# Nanobody design against a Gammaproteobacteria transporter

A leucine on a helix of the target marks this site, with side chains from two loops and the framework of the starting nanobody gathered around it. The target is a transporter from a Gammaproteobacteria bacterium, and the sequence used may be a single domain of it.

Target sequence: MLIGIDSRLGPDLLHVLASMGHGDTLAIVDGNYPAERDAKRLVRMNGHTVSSVLEAVLTVFPIETDQVTGWVPETERDIHLDLMKQVRALGGEIVRPKDSEFYQSVKQAFAIVATTDSLLFNNIVITKGARGV

Starting nanobody (VHH): QVQLQESGGGLVQAGGSLRLSCAASGTISSNNIMGWYRQAPGKEREFVAAIRTSGLANYADSVKGRFTISRDNAKNTVYLQMNSLKPEDTAVYYCAVYALNLRKRGWEEYWGQGTQVTVSS

Predicted complex (target, then binder):
């Protein structure tokens, strides 16, 4: 175990996060997303929600707050608000693109983090920012 | 219950500097985000800067290179060093904390009362 590192950040996820360059994207997807089919690099996070994974990732990962997209329901549920609140706390917003555009952005991501989140349409794509800015 | 105490606002000439402070009291989760927002009269509240427990910071484009956010985790205190101030920086500056509420299992936001910053030409 690493001192000061969130315990949800295992070696495969840490390797991906450290390997990404400025502008590379990471998709974090619900349990229904066809992650095995679409991923260039796949990290499985069984037993987690998308919001829980994002929480852990954000402890170490800089993001471009104007380049966050998601396929989240427009009709609210409290659990989906946690995902939105995390992004808003950093000055960003989750932009919902057209379905085909979002699907392509997930396929183009550097990596897909596949969760077992049972909520439909609970997906996010984040962009690595520059550290220290 | 988290309470926020802001300080450091005031009147300053254009090109000058100010340092804002905000101390959070009460129990908050160790994984939190502290930040600053501002609101000019007749305008909507806008994001200025935020900093995570790790020290990773995000800034609005309008303040990048002029403002620096920092935090002291032992004191639960966030600071905003504002340099090269312009009249358009005039606003009430609000401290905000976003933290996981373990009892409700959701993110909560807490706000200070605001401190006035006025930049004269």
């Amino acid at each position: 175990m690493l001192i000061g590192i969130d315990s949800r950040l295992g070696p495969d996820l840490l390797h991906v996060l450290a390997s990404m360059g400025h502008g590379d994207t990471l998709a974090i997807v619900d349990g229904n997303y066809p992650a095995e089919r679409d991923a260039k690099r796949l990290v499985r996070m069984n037993g987690h929600t998308v919001s829980s994974v994002l929480e852990a990732v954000l402890t170490v990962f800089p993001i471009e707050t104007d380049q966050v997209t998601g396929w989240v329901p427009e009709t609210e549920r409290d659990i989906h608000l946690d995902l939105m609140k995390q992004v808003r706390a950093l000055g960003g917003e989750i932009v919902r693109p057209k379905d085909s555009e979002f699907y392509q952005s997930v396929k183009q991501a550097f990596a897909i983090v596949a969760t077992t989140d049972s909520l439909l349409f609970n997906n996010i794509v984040i962009t690595k920012g520059a550290r220290g800015v | 219950q988290v309470q926020l105490q802001e300080s450091g606002g005031g009147l300053v000439q254009a090109g000058g500097s100010l340092r804002l402070s905000c101390a959070a009291s009460g129990t908050i989760s160790s994984n939190n985000i502290m930040g600053w927002y501002r609101q000019a009269p007749g305008k909507e509240r806008e994001f200025v800067a935020a900093i995570r427990t790790s020290g990773l910071a995000n800034y609005a484009d309008s303040v990048k290179g002029r403002f620096t956010i920092s935090r002291d985790n032992a004191k639960n205190t966030v600071y905003l060093q504002m340099n090269s101030l312009k009249p358009e920086d005039t606003a009430v500056y609000y401290c905000a904390v976003y933290a996981l509420n373990l009892r409700k299992r959701g993110w909560e936001e807490y706000w200070g009362q605001g401190t006035q910053v006025t930049v004269s030409s």

All structures and binding effects here come from predicting and scoring complexes, not from measurement. Residues are numbered sequentially along each chain, without an antibody scheme.

The leucine is target Leu90, and binder Ile33, Phe47, Ala50 and Arg52 all rest against it. Next door, target Ala89 meets binder Ile33 and Tyr98, while the backbone of target Arg88 hydrogen-bonds to binder Tyr37. Binder Leu56 lies against target Val60 and Arg131, and binder Trp107 reaches a charged patch formed by target Glu55, Asp82 and Lys85. Every substitution is in the nanobody, and each design is built on and compared with the running best, initially the starting sequence.

1. Arg52Ser scores far below the starting design. In CDR2, the arginine hydrogen-bonds to the backbone of target Leu58 and Phe61 and lies against Leu58 and Leu90. With serine, the nanobody cannot be placed reliably. A small polar side chain probably supplies neither the reach for those bonds nor nonpolar cover for the leucines. Arg52 stays.

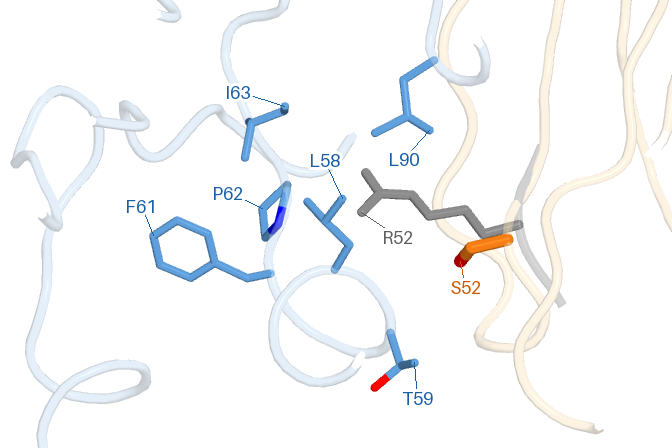
Arg52Ser is shown with the old side chain in gray, the new one in orange and target residues, including Leu58, Phe61 and Leu90, in blue. Throughout, dashed lines are the polar contacts of just the one model drawn; the text counts only contacts that most of the models share.

2. Ala50Phe + Leu56Trp + Tyr98Leu + Trp107His is predicted to be strongly deleterious and is dropped. All four original residues touch the target: Ala50 at Leu90, Leu56 at Val60 and Arg131, Tyr98 at Ala89, and Trp107 at the charged patch. No dependable complex emerges. Larger rings may crowd CDR2 while smaller side chains weaken CDR3 packing, but the effects cannot be separated.

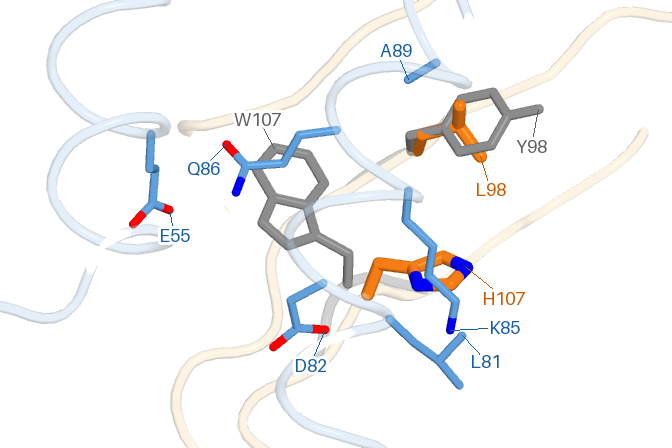
Trp107His and Tyr98Leu are overlaid on the earlier pose, beside target Glu55, Asp82, Lys85 and Ala89.

3. Asn58Tyr is predicted to be neutral. The CDR2 asparagine only grazes target Ile63, Thr65 and Leu90, whereas the tyrosine settles against Thr65 and Leu90. Meanwhile, binder Arg52 loses its packing with target Leu90 and its bond to the Phe61 backbone. The gain and losses plausibly cancel, and Asn58 is retained.

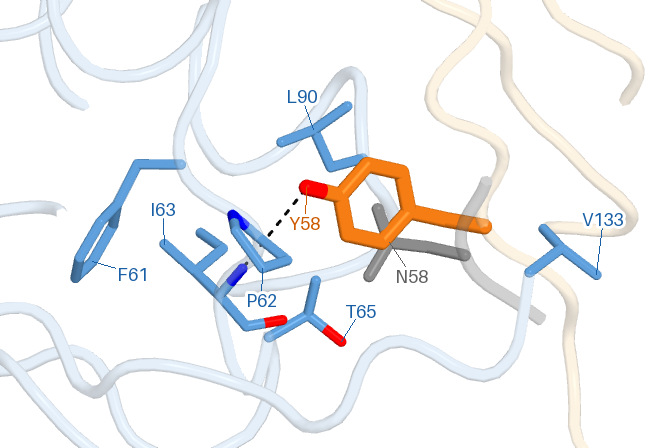
Asn58Tyr is shown among target Phe61, Ile63, Thr65 and Leu90.

4. Asn31Asp + Ile33Thr + Ala50Ile + Arg52Tyr is predicted to bind much worse. Three of the binder residues surrounding target Leu90 change together, and the binding orientation becomes uncertain. Disrupted packing is a likely cause, and Asp31 in CDR1 could also be repelled by target Glu55, which the asparagine lightly touches. None of the four is kept.

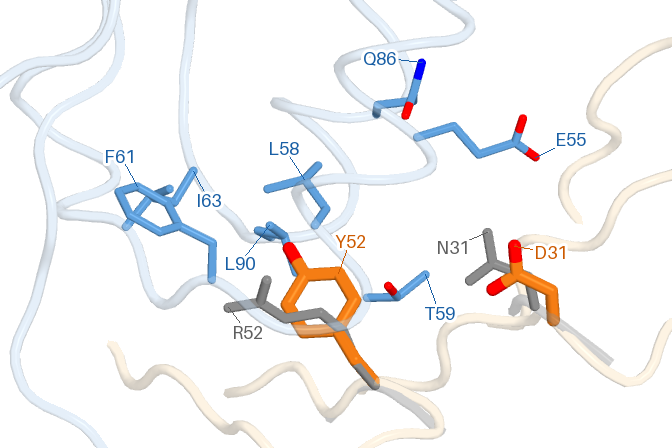
Arg52Tyr and Asn31Asp are superimposed on the earlier pose near target Glu55, Leu58, Phe61 and Leu90.

5. Arg52Gly + Asn58Asp + Tyr59Glu + Tyr98Trp scores far below the running best and is discarded. Glycine removes the side chain that bonds to the backbone of target Leu58 and Phe61, and tryptophan enlarges the ring beside target Ala89. Binder positions 58 and 59 have little or no contact to lose. The model finds no convincing placement. Design 1 suggests that stripping position 52 could be enough to explain this.

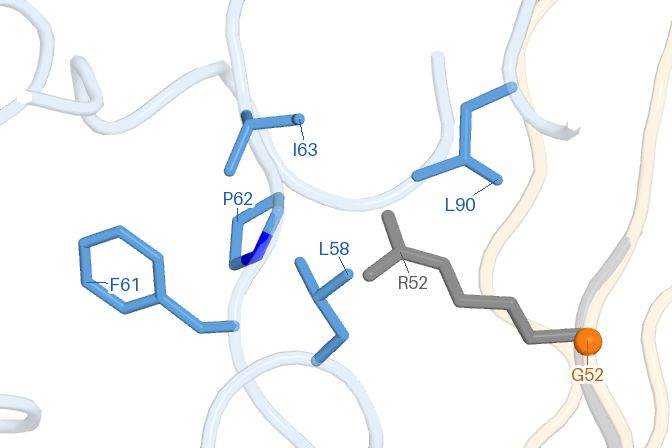
Arg52Gly is laid onto the earlier pose beside target Leu58, Phe61 and Leu90.

6. Asn31Ile + Thr53Arg + Arg103Val + Gly106Val is predicted to be deleterious. These positions are peripheral: binder Asn31 brushes target Glu55 and Thr59, Gly106 brushes target Asp82, and the other two make no lasting contact. Even so, the complex is no longer well defined, which the old contacts do little to explain. The starting design stands.

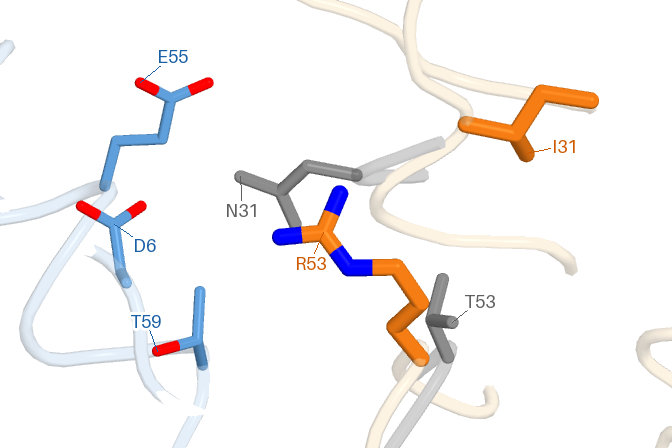
Asn31Ile and Thr53Arg appear with target Asp6, Glu55 and Thr59.

7. Asn58Leu + Leu100Lys + Arg105Thr + Trp107Leu is predicted to bind far worse and is set aside. The main contact at stake is binder Trp107, which lies against target Glu55 and Asp82 while its backbone bonds to Asp82 and Lys85. Leucine may be a poor replacement for that broad ring, although with four changes and no trustworthy structure this remains an inference.

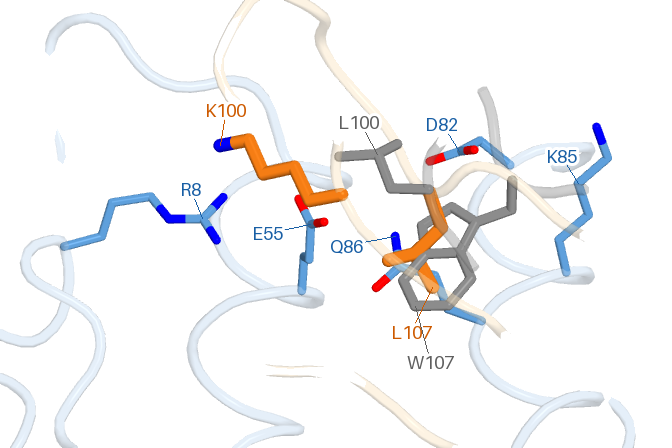
Trp107Leu and Leu100Lys are shown with target Arg8, Glu55, Asp82 and Lys85.

8. Asn31Ile + Thr53Arg scores below the running best and is not kept. This pair from design 6 again leaves the nanobody's placement unresolved. The two CDR3 substitutions in that design are therefore not needed to produce a loss.

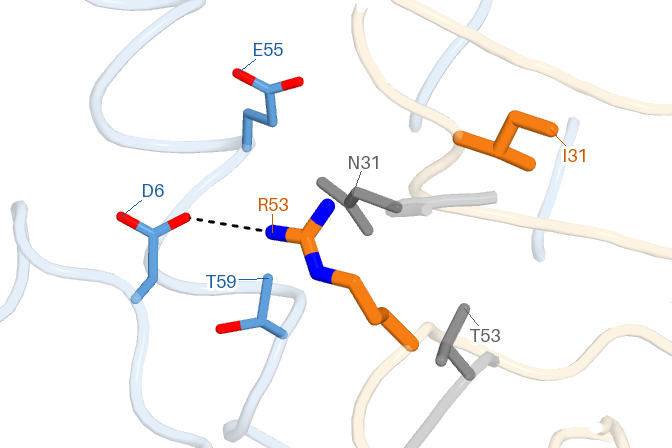
Target Asp6, Glu55 and Thr59 are drawn around Asn31Ile and Thr53Arg.

9. Asn31Ile alone is predicted to bind worse. The asparagine's contacts with target Glu55 and Thr59 are faint, yet replacing it is enough to make the pose unreliable, and this may account for designs 6 and 8. A branched hydrocarbon possibly suits this polar edge less well than an amide does. Asn31 stays.

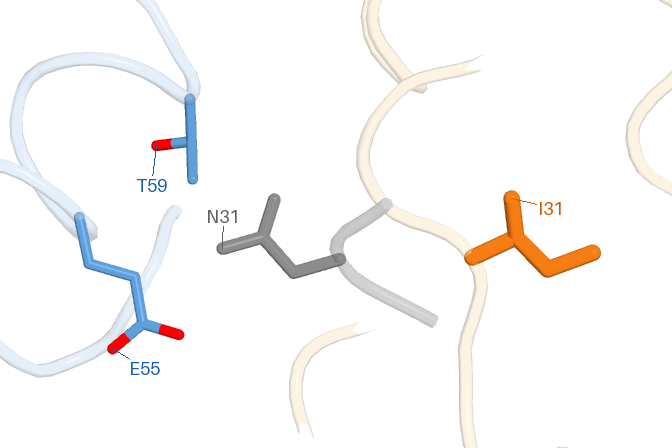
Asn31Ile is overlaid on the earlier pose next to target Glu55 and Thr59.

10. Leu100Ser is predicted to be beneficial and becomes the running best. The CDR3 leucine has no consistent target contact, whereas serine hydrogen-bonds to target Glu55. A hydroxyl offers the carboxylate a donor that leucine lacks. This apparently outweighs the loss of binder Leu56's packing against target Val60 and Arg131.

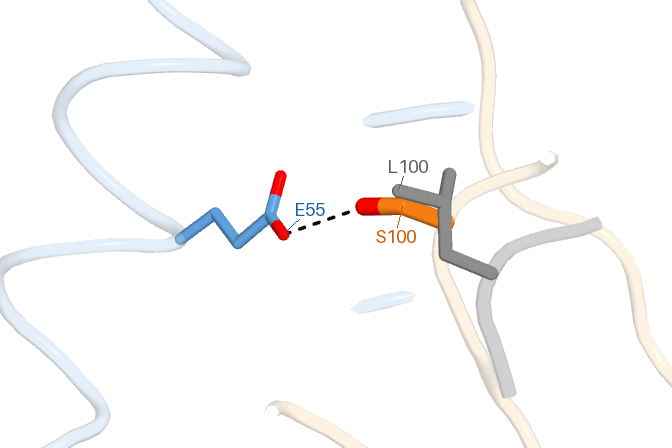
Leu100Ser is shown beside target Glu55.

11. Ser54Asp + Leu56Tyr + Asn58Arg + Gly106Pro scores far below the running best. Beforehand, binder Asn58 rests on target Leu90, and the other three only skim target Thr59, Phe61, Pro62 and Asp82. Afterward, no credible arrangement is found. New charges and bulk may upset CDR2, or proline may constrain CDR3 just ahead of the backbone bonds made by Trp107. Only Leu100Ser carries forward.

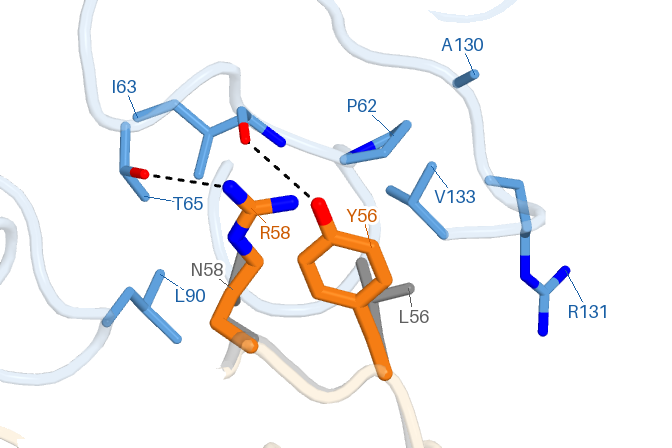
Leu56Tyr and Asn58Arg appear with target Pro62, Thr65, Leu90 and Arg131.

12. Gly106Arg + Trp107Tyr scores far above the running best, and both substitutions are adopted. Where glycine hardly reaches target Asp82, arginine forms a salt bridge with it and hydrogen-bonds to the backbone of target Asp78. Tyrosine preserves the tryptophan's packing against target Glu55, Asp82, Lys85 and Gln86, along with its backbone bonds. There are apparent costs: binder positions 107 and 31 lose the hydrogen bonds to Glu55 that they make in design 10, and Arg106 sits near the like charge of target Lys85. The salt bridge is a plausible source of the gain, but neither substitution is tested alone.

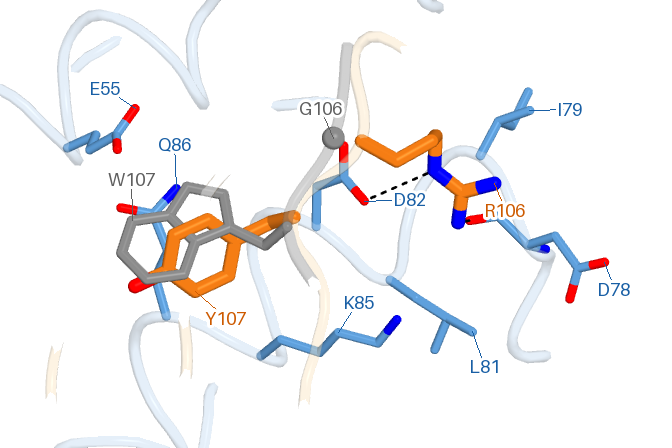
Trp107Tyr and Gly106Arg are shown with target Glu55, Asp78, Asp82, Lys85 and Gln86.

13. Ser54Thr is predicted to be deleterious, so the running best keeps its serine. Either side chain at this CDR2 position makes only glancing contact with target Thr59. The contacts do not explain why the extra methyl group is costly here.

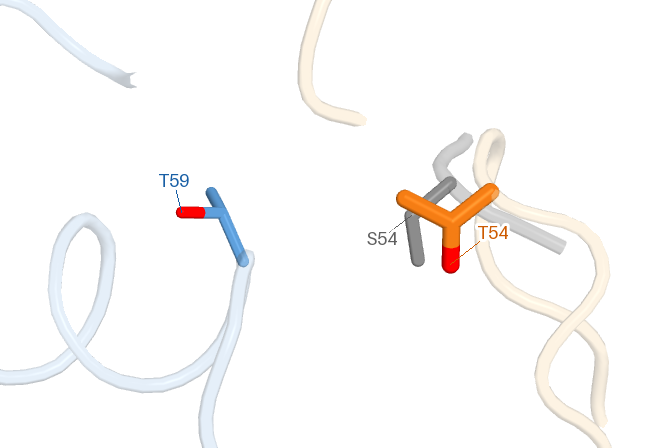
Ser54Thr is drawn next to target Thr59.

14. Arg52Val + Ser54Thr + Tyr98Phe + Leu102Glu is predicted to bind better, and all four carry forward. Valine gives up the arginine's bonds to the target backbone and only lightly touches target Leu58, Thr59 and Leu90. Binder Thr54 now packs against target Thr59 and bonds to its backbone. Phe98 keeps the contact with target Ala89 but not the one with Lys85, and position 102 still has no steady partner. Elsewhere, binder Asn31 gains a hydrogen bond to target Asp6, and binder Tyr37 switches from the backbone of target Arg88 to that of Ala89. Set against designs 1 and 13, this suggests that context matters: valine may keep some nonpolar cover while letting position 54 take over as the CDR2 anchor. No single substitution can be credited.

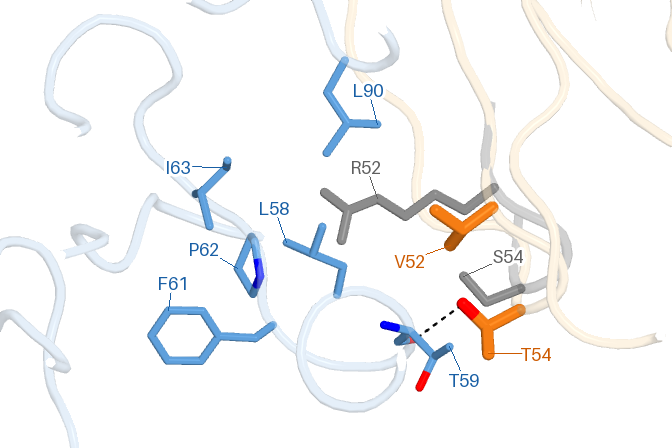
Arg52Val and Ser54Thr appear among target Leu58, Thr59, Phe61 and Leu90.

15. Thr54Ser + Tyr107His is predicted to be strongly deleterious and is rejected. Serine keeps the bond to the backbone of target Thr59 but loses the packing there. Histidine retains the backbone bonds and adds a hydrogen bond to target Asp82, yet no longer lies against target Lys85. Binder Arg106 also loses its salt bridge to Asp82 and its contact with target Ile79. The smaller ring may support its neighbor less well, though position 54 could share the blame.

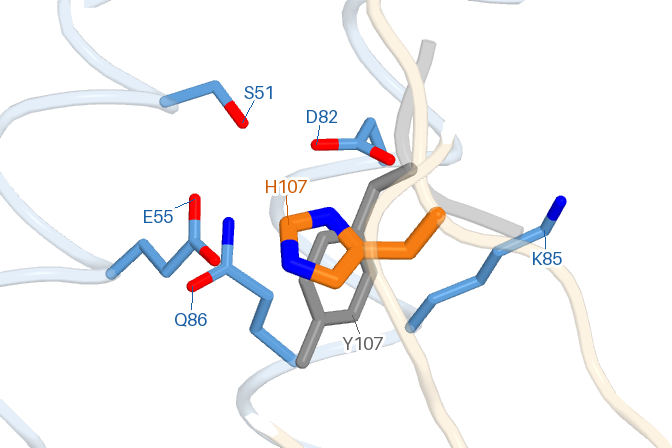
Tyr107His is shown with target Glu55, Asp82, Lys85 and Gln86.

16. Asn31Ile + Thr54Asn + Leu56Phe + Tyr107Trp scores far below the running best, which is unchanged. The nanobody shifts on the target. Ile31 cannot make the bond to target Asp6, Phe56 holds target Pro62 but loses Phe61, and Trp107 loses the backbone bond to target Lys85. Asn54 preserves the contacts with target Thr59. Binder Arg106 escapes the charge of Lys85 but forfeits its salt bridge with Asp82. New hydrogen bonds from binder Asn32 and Asn58 to target Glu55 and Thr65, respectively, seem insufficient to compensate.

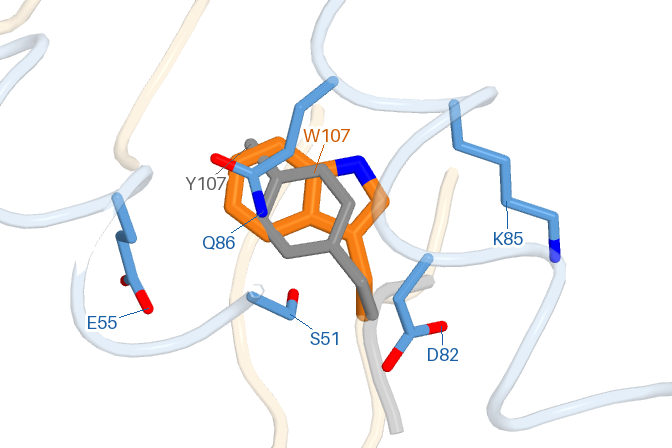
Tyr107Trp is drawn among target Ser51, Glu55, Asp82, Lys85 and Gln86.

17. Val52Trp + Asn58Val is predicted to bind worse, and neither is retained. Tryptophan makes fuller contact than valine with target Leu58, Thr59 and Leu90, while position 58 remains marginal. However, binder Ile33 comes away from target Ala89 and Leu90, and binder Asn31 loses its bond to target Asp6. The large ring may gain its contacts by displacing CDR1.

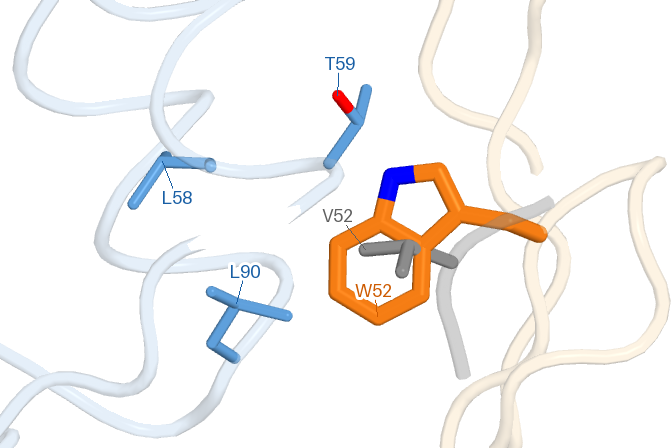
Val52Trp is shown beside target Leu58, Thr59 and Leu90.

18. Val52Arg + Ser100Leu, which restores two starting residues, scores below the running best and is dropped. Arginine recovers its bonds to the backbone of target Leu58 and Phe61 and its packing with Leu90. Leucine loses both the side-chain and backbone bonds from position 100 to target Glu55, and binder Leu56 slips off target Pro62. A cost at position 100 would agree with design 10, although the arginine's own effect is not isolated.

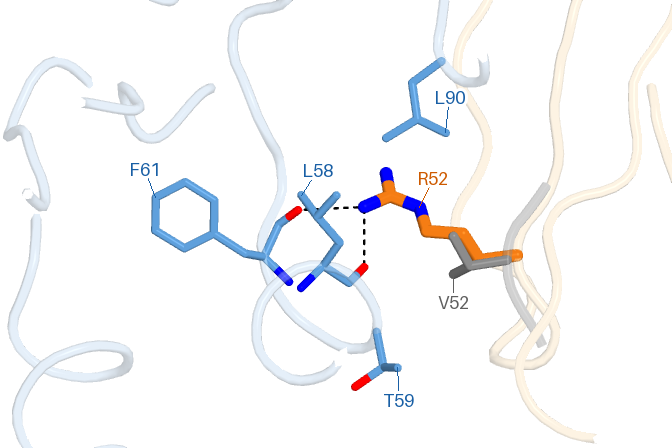
Val52Arg appears with target Leu58, Thr59, Phe61 and Leu90.

The best design overall is design 14, which is predicted to bind far better than the starting nanobody and has a confidently modelled interface. It carries Arg52Val + Ser54Thr + Tyr98Phe + Leu100Ser + Leu102Glu + Gly106Arg + Trp107Tyr.

Final sequence: QVQLQESGGGLVQAGGSLRLSCAASGTISSNNIMGWYRQAPGKEREFVAAIVTTGLANYADSVKGRFTISRDNAKNTVYLQMNSLKPEDTAVYYCAVFASNERKRRYEEYWGQGTQVTVSS

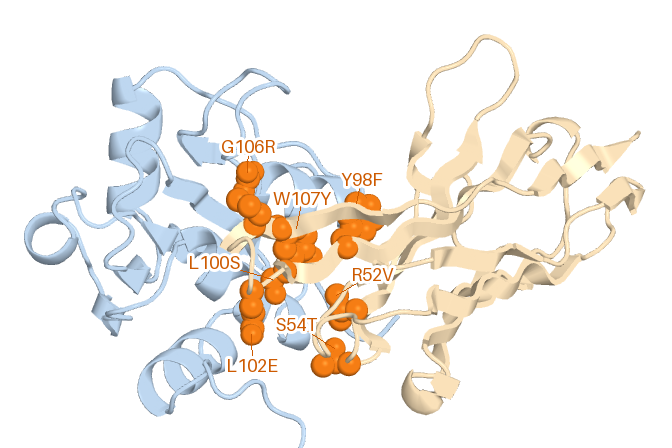
The whole final complex is shown with the target in pale blue, the binder in pale orange and the side chains that differ from the start as orange spheres.

For this target, the predictions favor a compact nonpolar center with well-matched polar contacts around it. At the center, binder Ile33, Phe47, Ala50 and an aromatic residue at 98 cover target Ala89, Leu90 and Gly91, and binder Tyr37 bonds to the backbone there. At the charged patch, they favor a small hydrogen-bond donor, Ser100, for target Glu55, together with the Arg106 and Tyr107 pair. That pair supplies a positive charge for target Asp82 and a ring spanning Glu55, Asp82, Lys85 and Gln86.

In CDR2, the favored designs all bond to the target backbone between Leu58 and Phe61, either through Arg52 or through Thr54 alongside Val52. Positions 52 and 54 are therefore best considered together, with binder Leu56 covering target Phe61 and Pro62. In CDR1, the predictions favor polar Asn31, within reach of target Asp6 or Glu55.

The predictions disfavor isoleucine at 31, leucine at 100, serine in place of Arg52, and Thr54 introduced alone beside Arg52. Less directly, because the evidence comes from combined substitutions, they argue against glycine or large rings at 52, extra bulk at 50, histidine or leucine at 107, and new contacts gained at the expense of the salt bridge to target Asp82 or the packing around target Leu90.